# Designing a minibinder against a HigA antidote protein

The target is a HigA family addiction module antidote protein from Rhodobacterales, or possibly one domain of it. Its binding site combines helical surface with neighbouring loops and the N-terminal tail.

Target sequence: MVLQNPVHPGEILKAEFLAELGLSAGNLAKAARVPLARIEGILRQEMDLTADMAIRLSKYLGTSPEFWLNLQRNYDHGIATS

Starting binder, 74 residues: SEIAERLIEAKRQLERELRQPLRVQASSRQRRREARIIARVFRRRVRRYVSDEVFRPFDRAVDRILDEFLRLVR

Here is the predicted structure of the unmutated complex.
């Protein structure tokens, strides 16, 4: 029985930031100075959101780095206990 | 019930994450924006797990928790 529905940081990046701000993955990659492939991997939920990425996203998107790290940690915990 | 216990835990976790020191120099505006996003994340975690009838009271509780926090961060 699934008691928790894991939410990947990529889902939040897409829904709460890209969609809300009208940004493409390309716009974000350019503005945050990160490779597009890394952004796309996170959005497809194929890659972990690393500490380096948390720092870069926090600076551009106006969050704390801990916001992204907590999302990743909670996702990892949800997967491990499912 | 097991579902009720999980919802209580989710509310407690929301309160804990809202009070977590997110950064030393975060402005009230930044804290409020993050708080709203955190609340939406908790709704997403629970929404996919329960029916609309179970979700609605949880959703109202999240609104109350968020509103209380936003008043403290003014």
């Amino acid at each position: 029985m699934v008691l928790q529905n894991p939410v990947h940081p990529g889902e939040i990046l897409k829904a709460e930031f890209l969609a809300e701000l009208g940004l493409s993955a390309g716009n974000l990659a350019k503005a945050a100075r990160v490779p597009l492939a890394r952004i796309e991997g996170i959005l497809r939920q194929e890659m972990d959101l690393t500490a380096d990425m948390a720092i870069r996203l926090s600076k551009y998107l106006g969050t704390s780095p801990e916001f992204w790290l907590n999302l990743q940690r909670n996702y990892d915990h949800g997967i491990a206990t499912s | 019930s097991e579902i009720a216990e999980r919802l209580i835990e989710a509310k407690r976790q929301l309160e804990r994450e809202l009070r977590q020191p997110l950064r030393v120099q975060a402005s009230s505006r930044q804290r409020r924006r993050e708080a709203r996003i955190i609340a939406r994340v908790f709704r997403r975690r629970v929404r996919r797990y329960v029916s609309d009838e179970v979700f609605r009271p949880f959703d109202r509780a999240v609104d109350r928790i968020l509103d209380e926090f936003l008043r403290l961060v003014r």

On the target, I12, F17, F67 and L71 form a hydrophobic patch, bordered by acidic E11 and E16, a loop around S64, and polar N70 and N74. The tail runs from M1 to V7. The binder lays helix 2 across the patch, while helix 1 reaches the tail and the asparagines.

All structures and binding effects here come from computation, not experiment. Each variant is compared with the parent sequence, the best design up to that point. Swaps always refer to binder residues.

## The target's tail and the middle of helix 2

R6E/R43K is predicted to strengthen binding. In helix 1, R6 rests against target L3, and the glutamate reaches V2 as well. Position 43 in helix 2 has no lasting contact with either side chain. Elsewhere, binder Q30 meets target G62 and binder V41 meets V7. The added packing may help, though neither swap can be credited alone. Both enter the parent sequence.

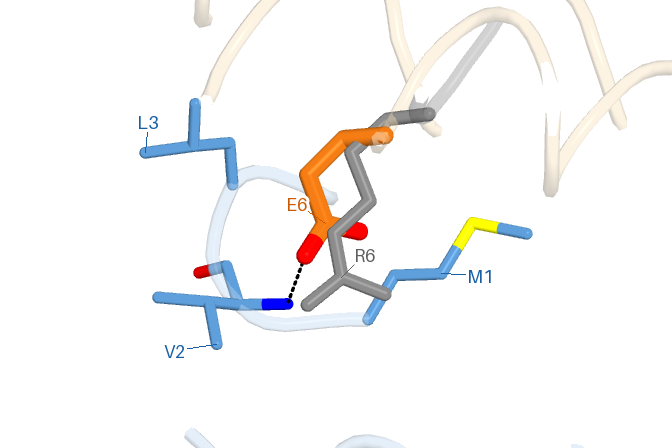
R6E beside target M1, V2 and L3, with the old side chain in gray, the new one in orange and target residues in blue. Each close-up shows one of several predicted models, with close polar atoms joined by dashes; only those that persist from model to model count as bonds in the text.

With E2D/E6M/L22T/E34D, predicted binding is far weaker, and no reliable complex emerges. In the parent sequence, helix 1 residues E2, E6 and L22 contribute little beyond E6's tail contacts. E34 in helix 2 does more, lying against target T63 and F67 and hydrogen bonding to both the backbone and side chain of S64. A shorter aspartate may not span that distance, but the other swaps could also be responsible.

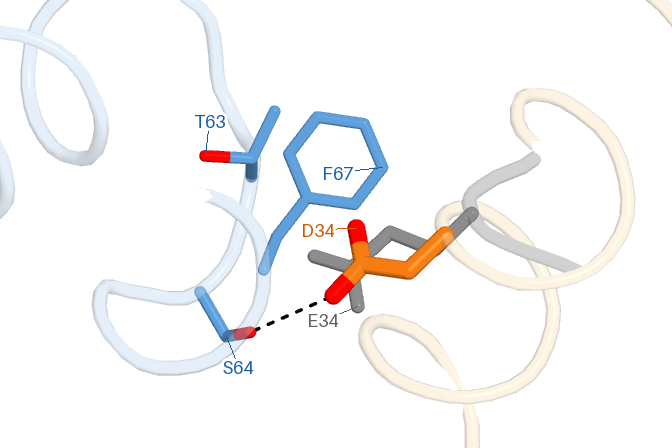
E34D with target T63, S64 and F67.

V41L/V46T has a strongly negative predicted effect, again leaving the binder without a dependable placement. Both positions lie in helix 2, where V41 sits against target V7, I12 and L71, and V46 makes no sustained contact. Leucine may fit the patch differently despite being hydrophobic, or polar threonine may disturb the binder's own packing.

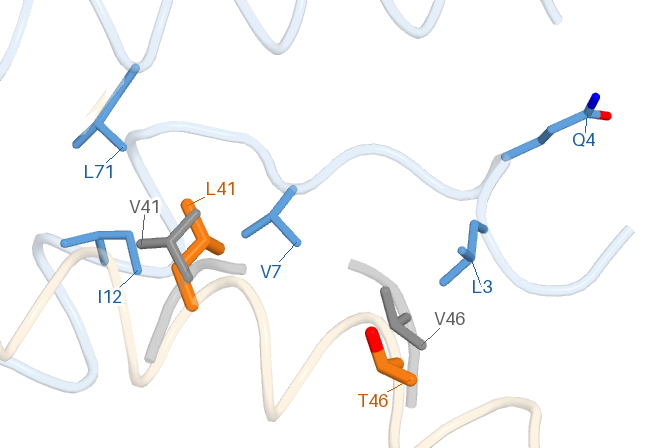
V41L/V46T with target L3, V7, I12 and L71.

E6A leaves predicted binding essentially unchanged. Alanine keeps the contact with target L3 and gives up V2, while binder Y49 gains a hydrogen bond to the Q4 backbone. The negative charge at position 6 therefore seems dispensable. The parent sequence keeps E6.

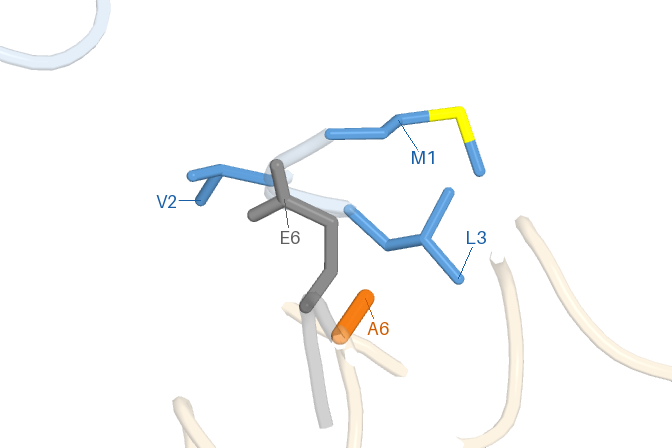
E6A next to target M1, V2 and L3.

## The hydrophobic patch and its rim

I37L is expected to enhance affinity. This helix 2 position contacts target E16, F17 and F67 before and after the swap, so the difference is probably one of shape. Leucine branches farther from the backbone and may sit more comfortably against the aromatic rings. Helix 1 gains a Q13 hydrogen bond to target N74 and packing against N70 and E66, although contacts with L3, F17 and T63 lapse elsewhere in the binder. L37 is carried forward.

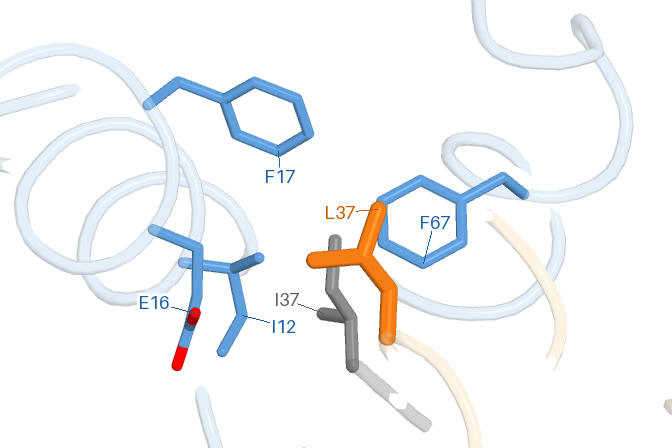
I37L among target I12, E16, F17 and F67.

The modelled interaction gets weaker with V41W/R44N, and the binder shifts on the target. Tryptophan keeps target I12 and reaches V7, E11 and E16, but leaves L71. Nearby in helix 2, R44 forms salt bridges with target E11 and E16, whereas the short, neutral asparagine only grazes E16. Helix 1 gains tail contacts and loses others at E66, N70 and N74. Lost charge pairing and the bulky ring are both plausible causes.

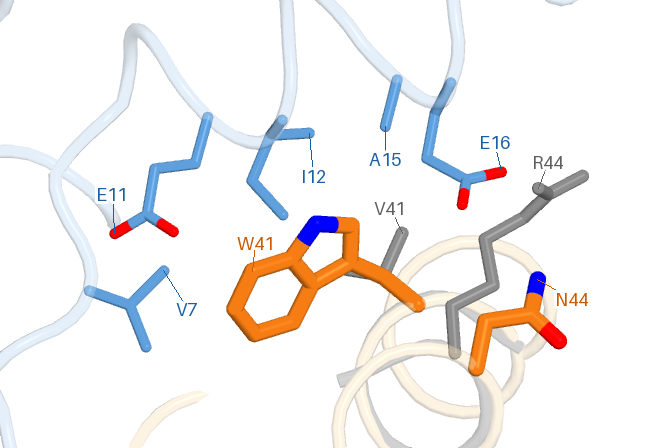
V41W/R44N with target V7, E11, I12 and E16, the old binder laid onto the new pose.

For Q30A, the predicted effect is positive. Neither residue holds a steady contact from this helix 2 position in the current complex, and the only gain is binder E6 returning to target L3. The contacts do not really explain the result, though alanine's preference for helices might steady the binder. A30 joins the parent sequence.

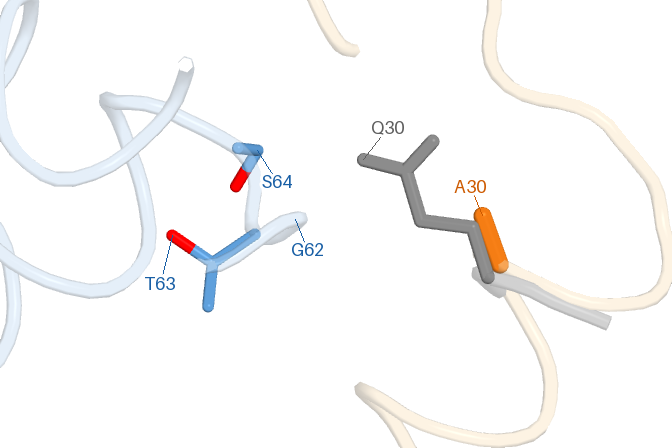
Q30A near target G62, T63 and S64.

## The asparagine edge and the face of helix 2

E17D/Q20M is predicted to weaken binding sharply. From helix 1, E17 lies against target N70 and hydrogen bonds to N74, while Q20 hydrogen bonds to N70 and touches E66. The shorter aspartate scarcely reaches N74. Methionine packs against E66 and F67 but does not replace the hydrogen bond, and binder L22 and R23 lose their contacts too. This edge appears to need polar groups with enough reach.

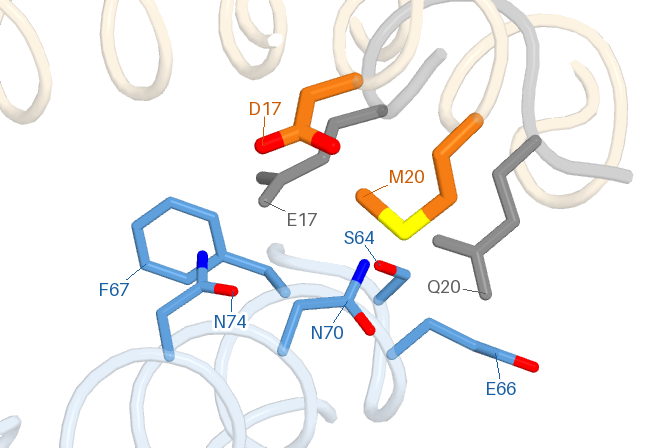
E17D/Q20M with target E66, F67, N70 and N74.

Predicted binding is much weaker for L37E/R45I, which yields no trustworthy pose. Glutamate replaces a leucine lying against target F17, F67 and E16, putting charge by aromatic rings and another acid. Isoleucine removes the long arginine that touches target V7 and N74 from farther along helix 2. The first change looks the more disruptive, but this variant cannot separate them.

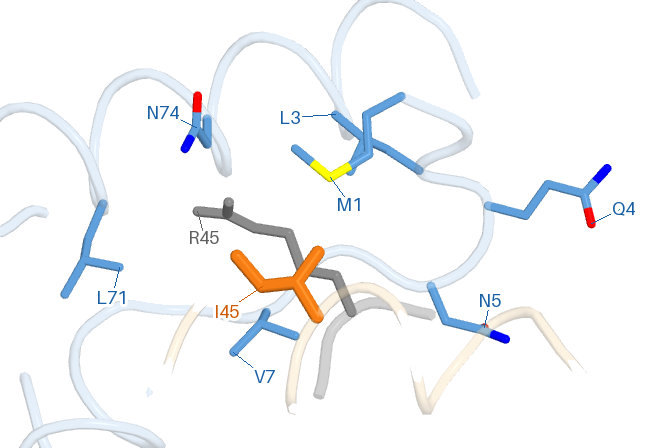
R45I with target N5, V7, L71 and N74.

E6R/L37I/V41T/V46A is expected to reduce affinity greatly. R6 keeps target M1 but loses the packing and backbone hydrogen bond that E6 now makes with L3. I37 retains the same partners, although it undoes a favorable swap. T41 touches target V7 and I12 but loses F67 and L71, while A46 picks up V2. Helix 1 also lets go of N70. A polar hydroxyl in the patch may add to the cost of the reversions.

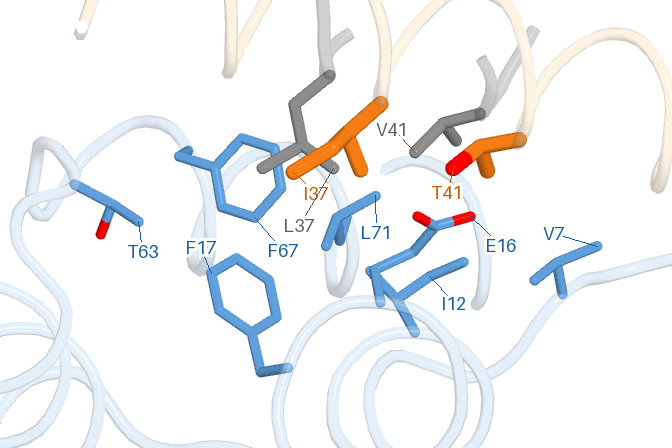
L37I/V41T among target I12, F17, F67 and L71.

F42P makes the modelled interaction far weaker. F42 only brushes target Q4, so losing that contact can hardly account for the drop. Proline lacks the backbone NH a helix needs and probably distorts helix 2 right beside V41. New tail contacts appear, but helix 1 loses contacts with target S64, E66 and N70.

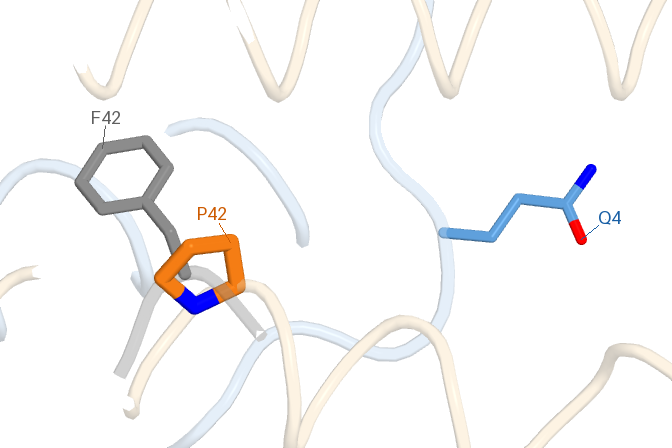
F42P beside target Q4.

The predicted effect of A10I/L37Y is strongly negative. In helix 1, isoleucine adds a contact with target Q4 where alanine has none. Tyrosine keeps F17 and F67 but loses E16, while binder E17 comes away from N70 and N74, and Q20 from E66. The larger ring may change how the binder sits, though A10I could contribute.

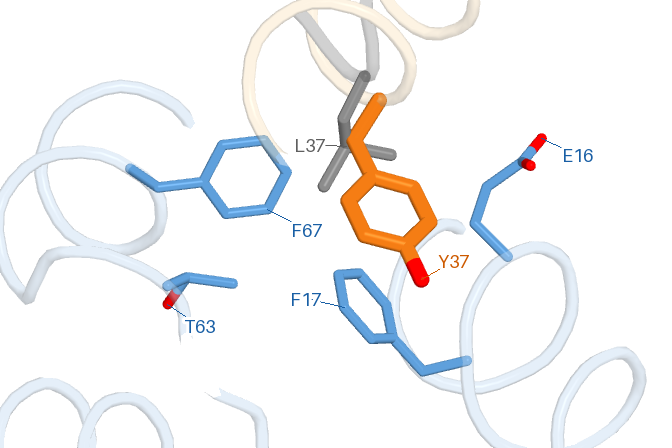
L37Y with target E16, F17, T63 and F67.

## Helix 1 and the connecting loop

E2R makes no appreciable difference to predicted binding. E2, at the start of helix 1, just skims target M1. Arginine makes no stable contact, and binder E6 loses L3. Tolerance of a charge reversal suggests a peripheral position, and the swap is not kept.

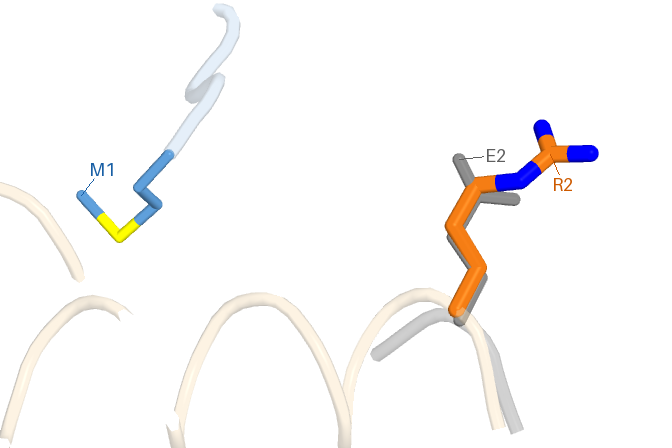
E2R near target M1.

Q13F/R33K is predicted to weaken binding substantially. Q13 in helix 1 has only marginal contact with target Q4 here, and phenylalanine packs against L3 instead. R33 in helix 2 hydrogen bonds to the target G62 backbone, a bond that lysine, shorter and without a guanidinium group, does not keep. Binder E6, E17 and L22 also lose contacts. Either swap could be unsettling the interface.

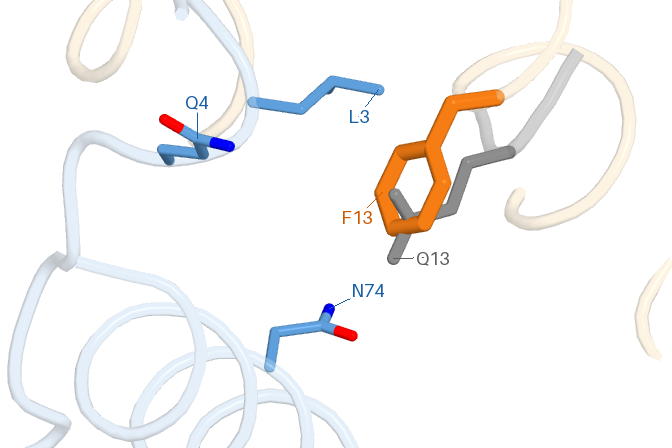
Q13F with target L3, Q4 and N74.

With R12E/P21A/Q25L/R45Q, the modelled interaction gets stronger. In helix 1, position 12 stays clear of the target, and P21A gives up a faint contact with E66. In the loop, L25 settles against target S64, where Q25 has no steady partner. Q45 trades arginine's N74 contact for M1 and P6, keeps V7 and hydrogen bonds to its backbone.

Binder V24 takes over at target E66 as L22 and R23 disengage, and F42 and Y49 add tail contacts. A closer grip on the tail is a reasonable explanation, but no swap is isolated. All four pass into the parent sequence.

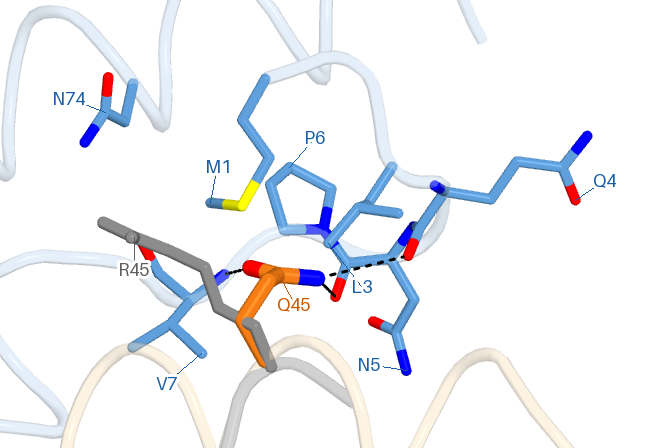
R45Q with target M1, P6, V7 and N74.

## Helix 2 from the patch to the tail

L37E alone is expected to reduce affinity drastically, with no convincing bound arrangement. Leucine's packing against target E16, F17 and F67 gives way to a carboxylate that would probably be partly buried and repelled by E16. This swap could by itself account for the earlier L37E/R45I result, so that variant says little about I45.

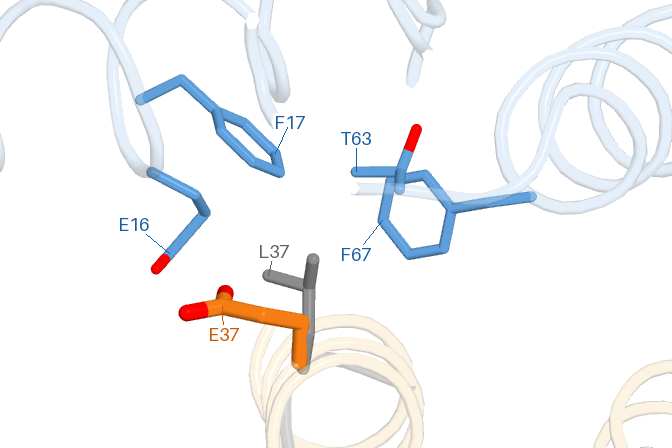
L37E among target E16, F17, T63 and F67.

For I38G/R40N/V41F/Q45I, predicted binding is far weaker and the pose is unresolved. Every swap alters a helix 2 contact: I38 with target F67, R40's salt bridge with E16, V41 with I12, F67 and L71, and Q45 with the tail. Glycine removes packing and can loosen a helix, asparagine removes charge, phenylalanine adds bulk, and isoleucine has no side-chain hydrogen-bonding group. Their separate costs are unknown.

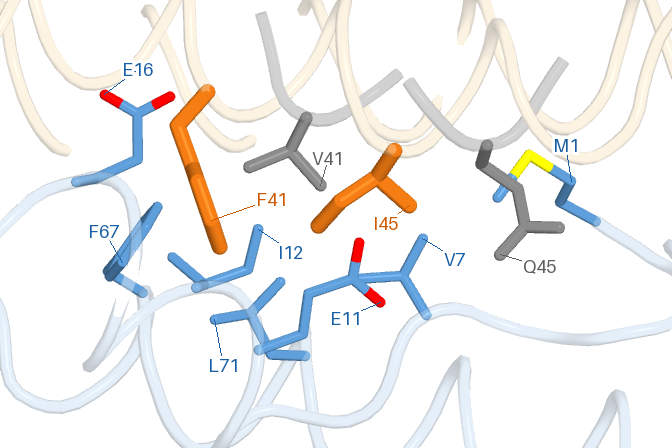
V41F/Q45I with target V7, I12, F67 and L71, the variant laid onto the earlier design's pose.

The predicted effect of Y49R is about neutral. Tyrosine lies against target L3 and Q4 from helix 2, while arginine packs against V2 and L3 and hydrogen bonds to the V2 backbone. Binder F42 and Q45 both lose M1, so gains and losses may cancel. Y49 stays.

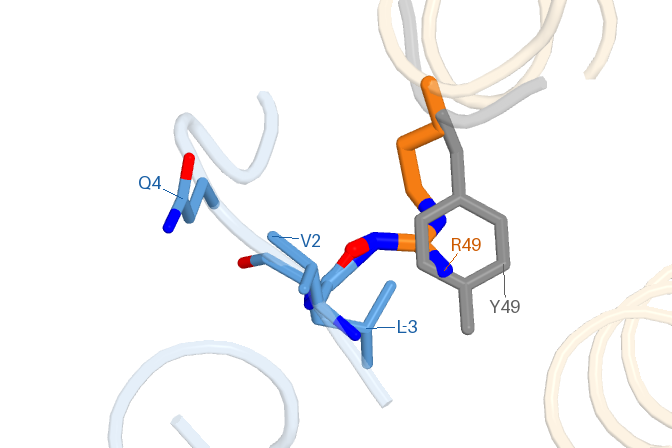
Y49R beside target V2, L3 and Q4.

## The assembled interface

The best design carries R6E/R12E/P21A/Q25L/Q30A/I37L/R43K/R45Q. Its predicted binding is far stronger than that of the starting binder, and its interface is modelled with confidence.

Final sequence: SEIAEELIEAKEQLERELRQALRVLASSRARRREARLIARVFKRQVRRYVSDEVFRPFDRAVDRILDEFLRLVR

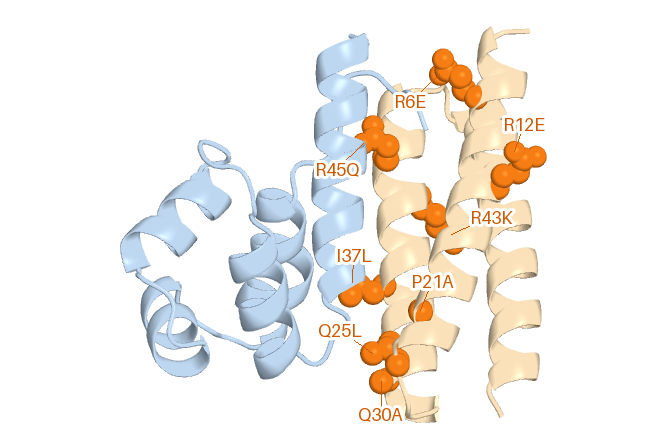
The final complex, with the target in pale blue, the binder in pale orange and side chains that differ from the start as orange spheres.

## What this target wants

The predictions favor aliphatic side chains on an unbroken helix over target I12, F17, F67 and L71, supplied by binder L37, I38 and V41. Position 37 has the clearest evidence, with leucine preferred to isoleucine and glutamate strongly disfavored. Every variant replacing V41 fares worse, although each also carries other swaps.

Around that core, the favored design uses long polar side chains. Binder R40, R44 and R48 pair with the target acids E11 and E16. R33 and E34 hydrogen bond to the target's L61 to S64 stretch, and E17 and Q20 to N74 and N70. Q45 bonds to the V7 backbone, while L25 packs against S64. Support for these choices comes from modelled contacts and combined swaps.

Binder positions 2, 6 and 49 tolerate the single swaps tried, and alanine suits position 30. The predictions argue against proline within helix 2, negative charge at position 37, and shortening the polar residues around the patch or trading them for hydrophobic ones.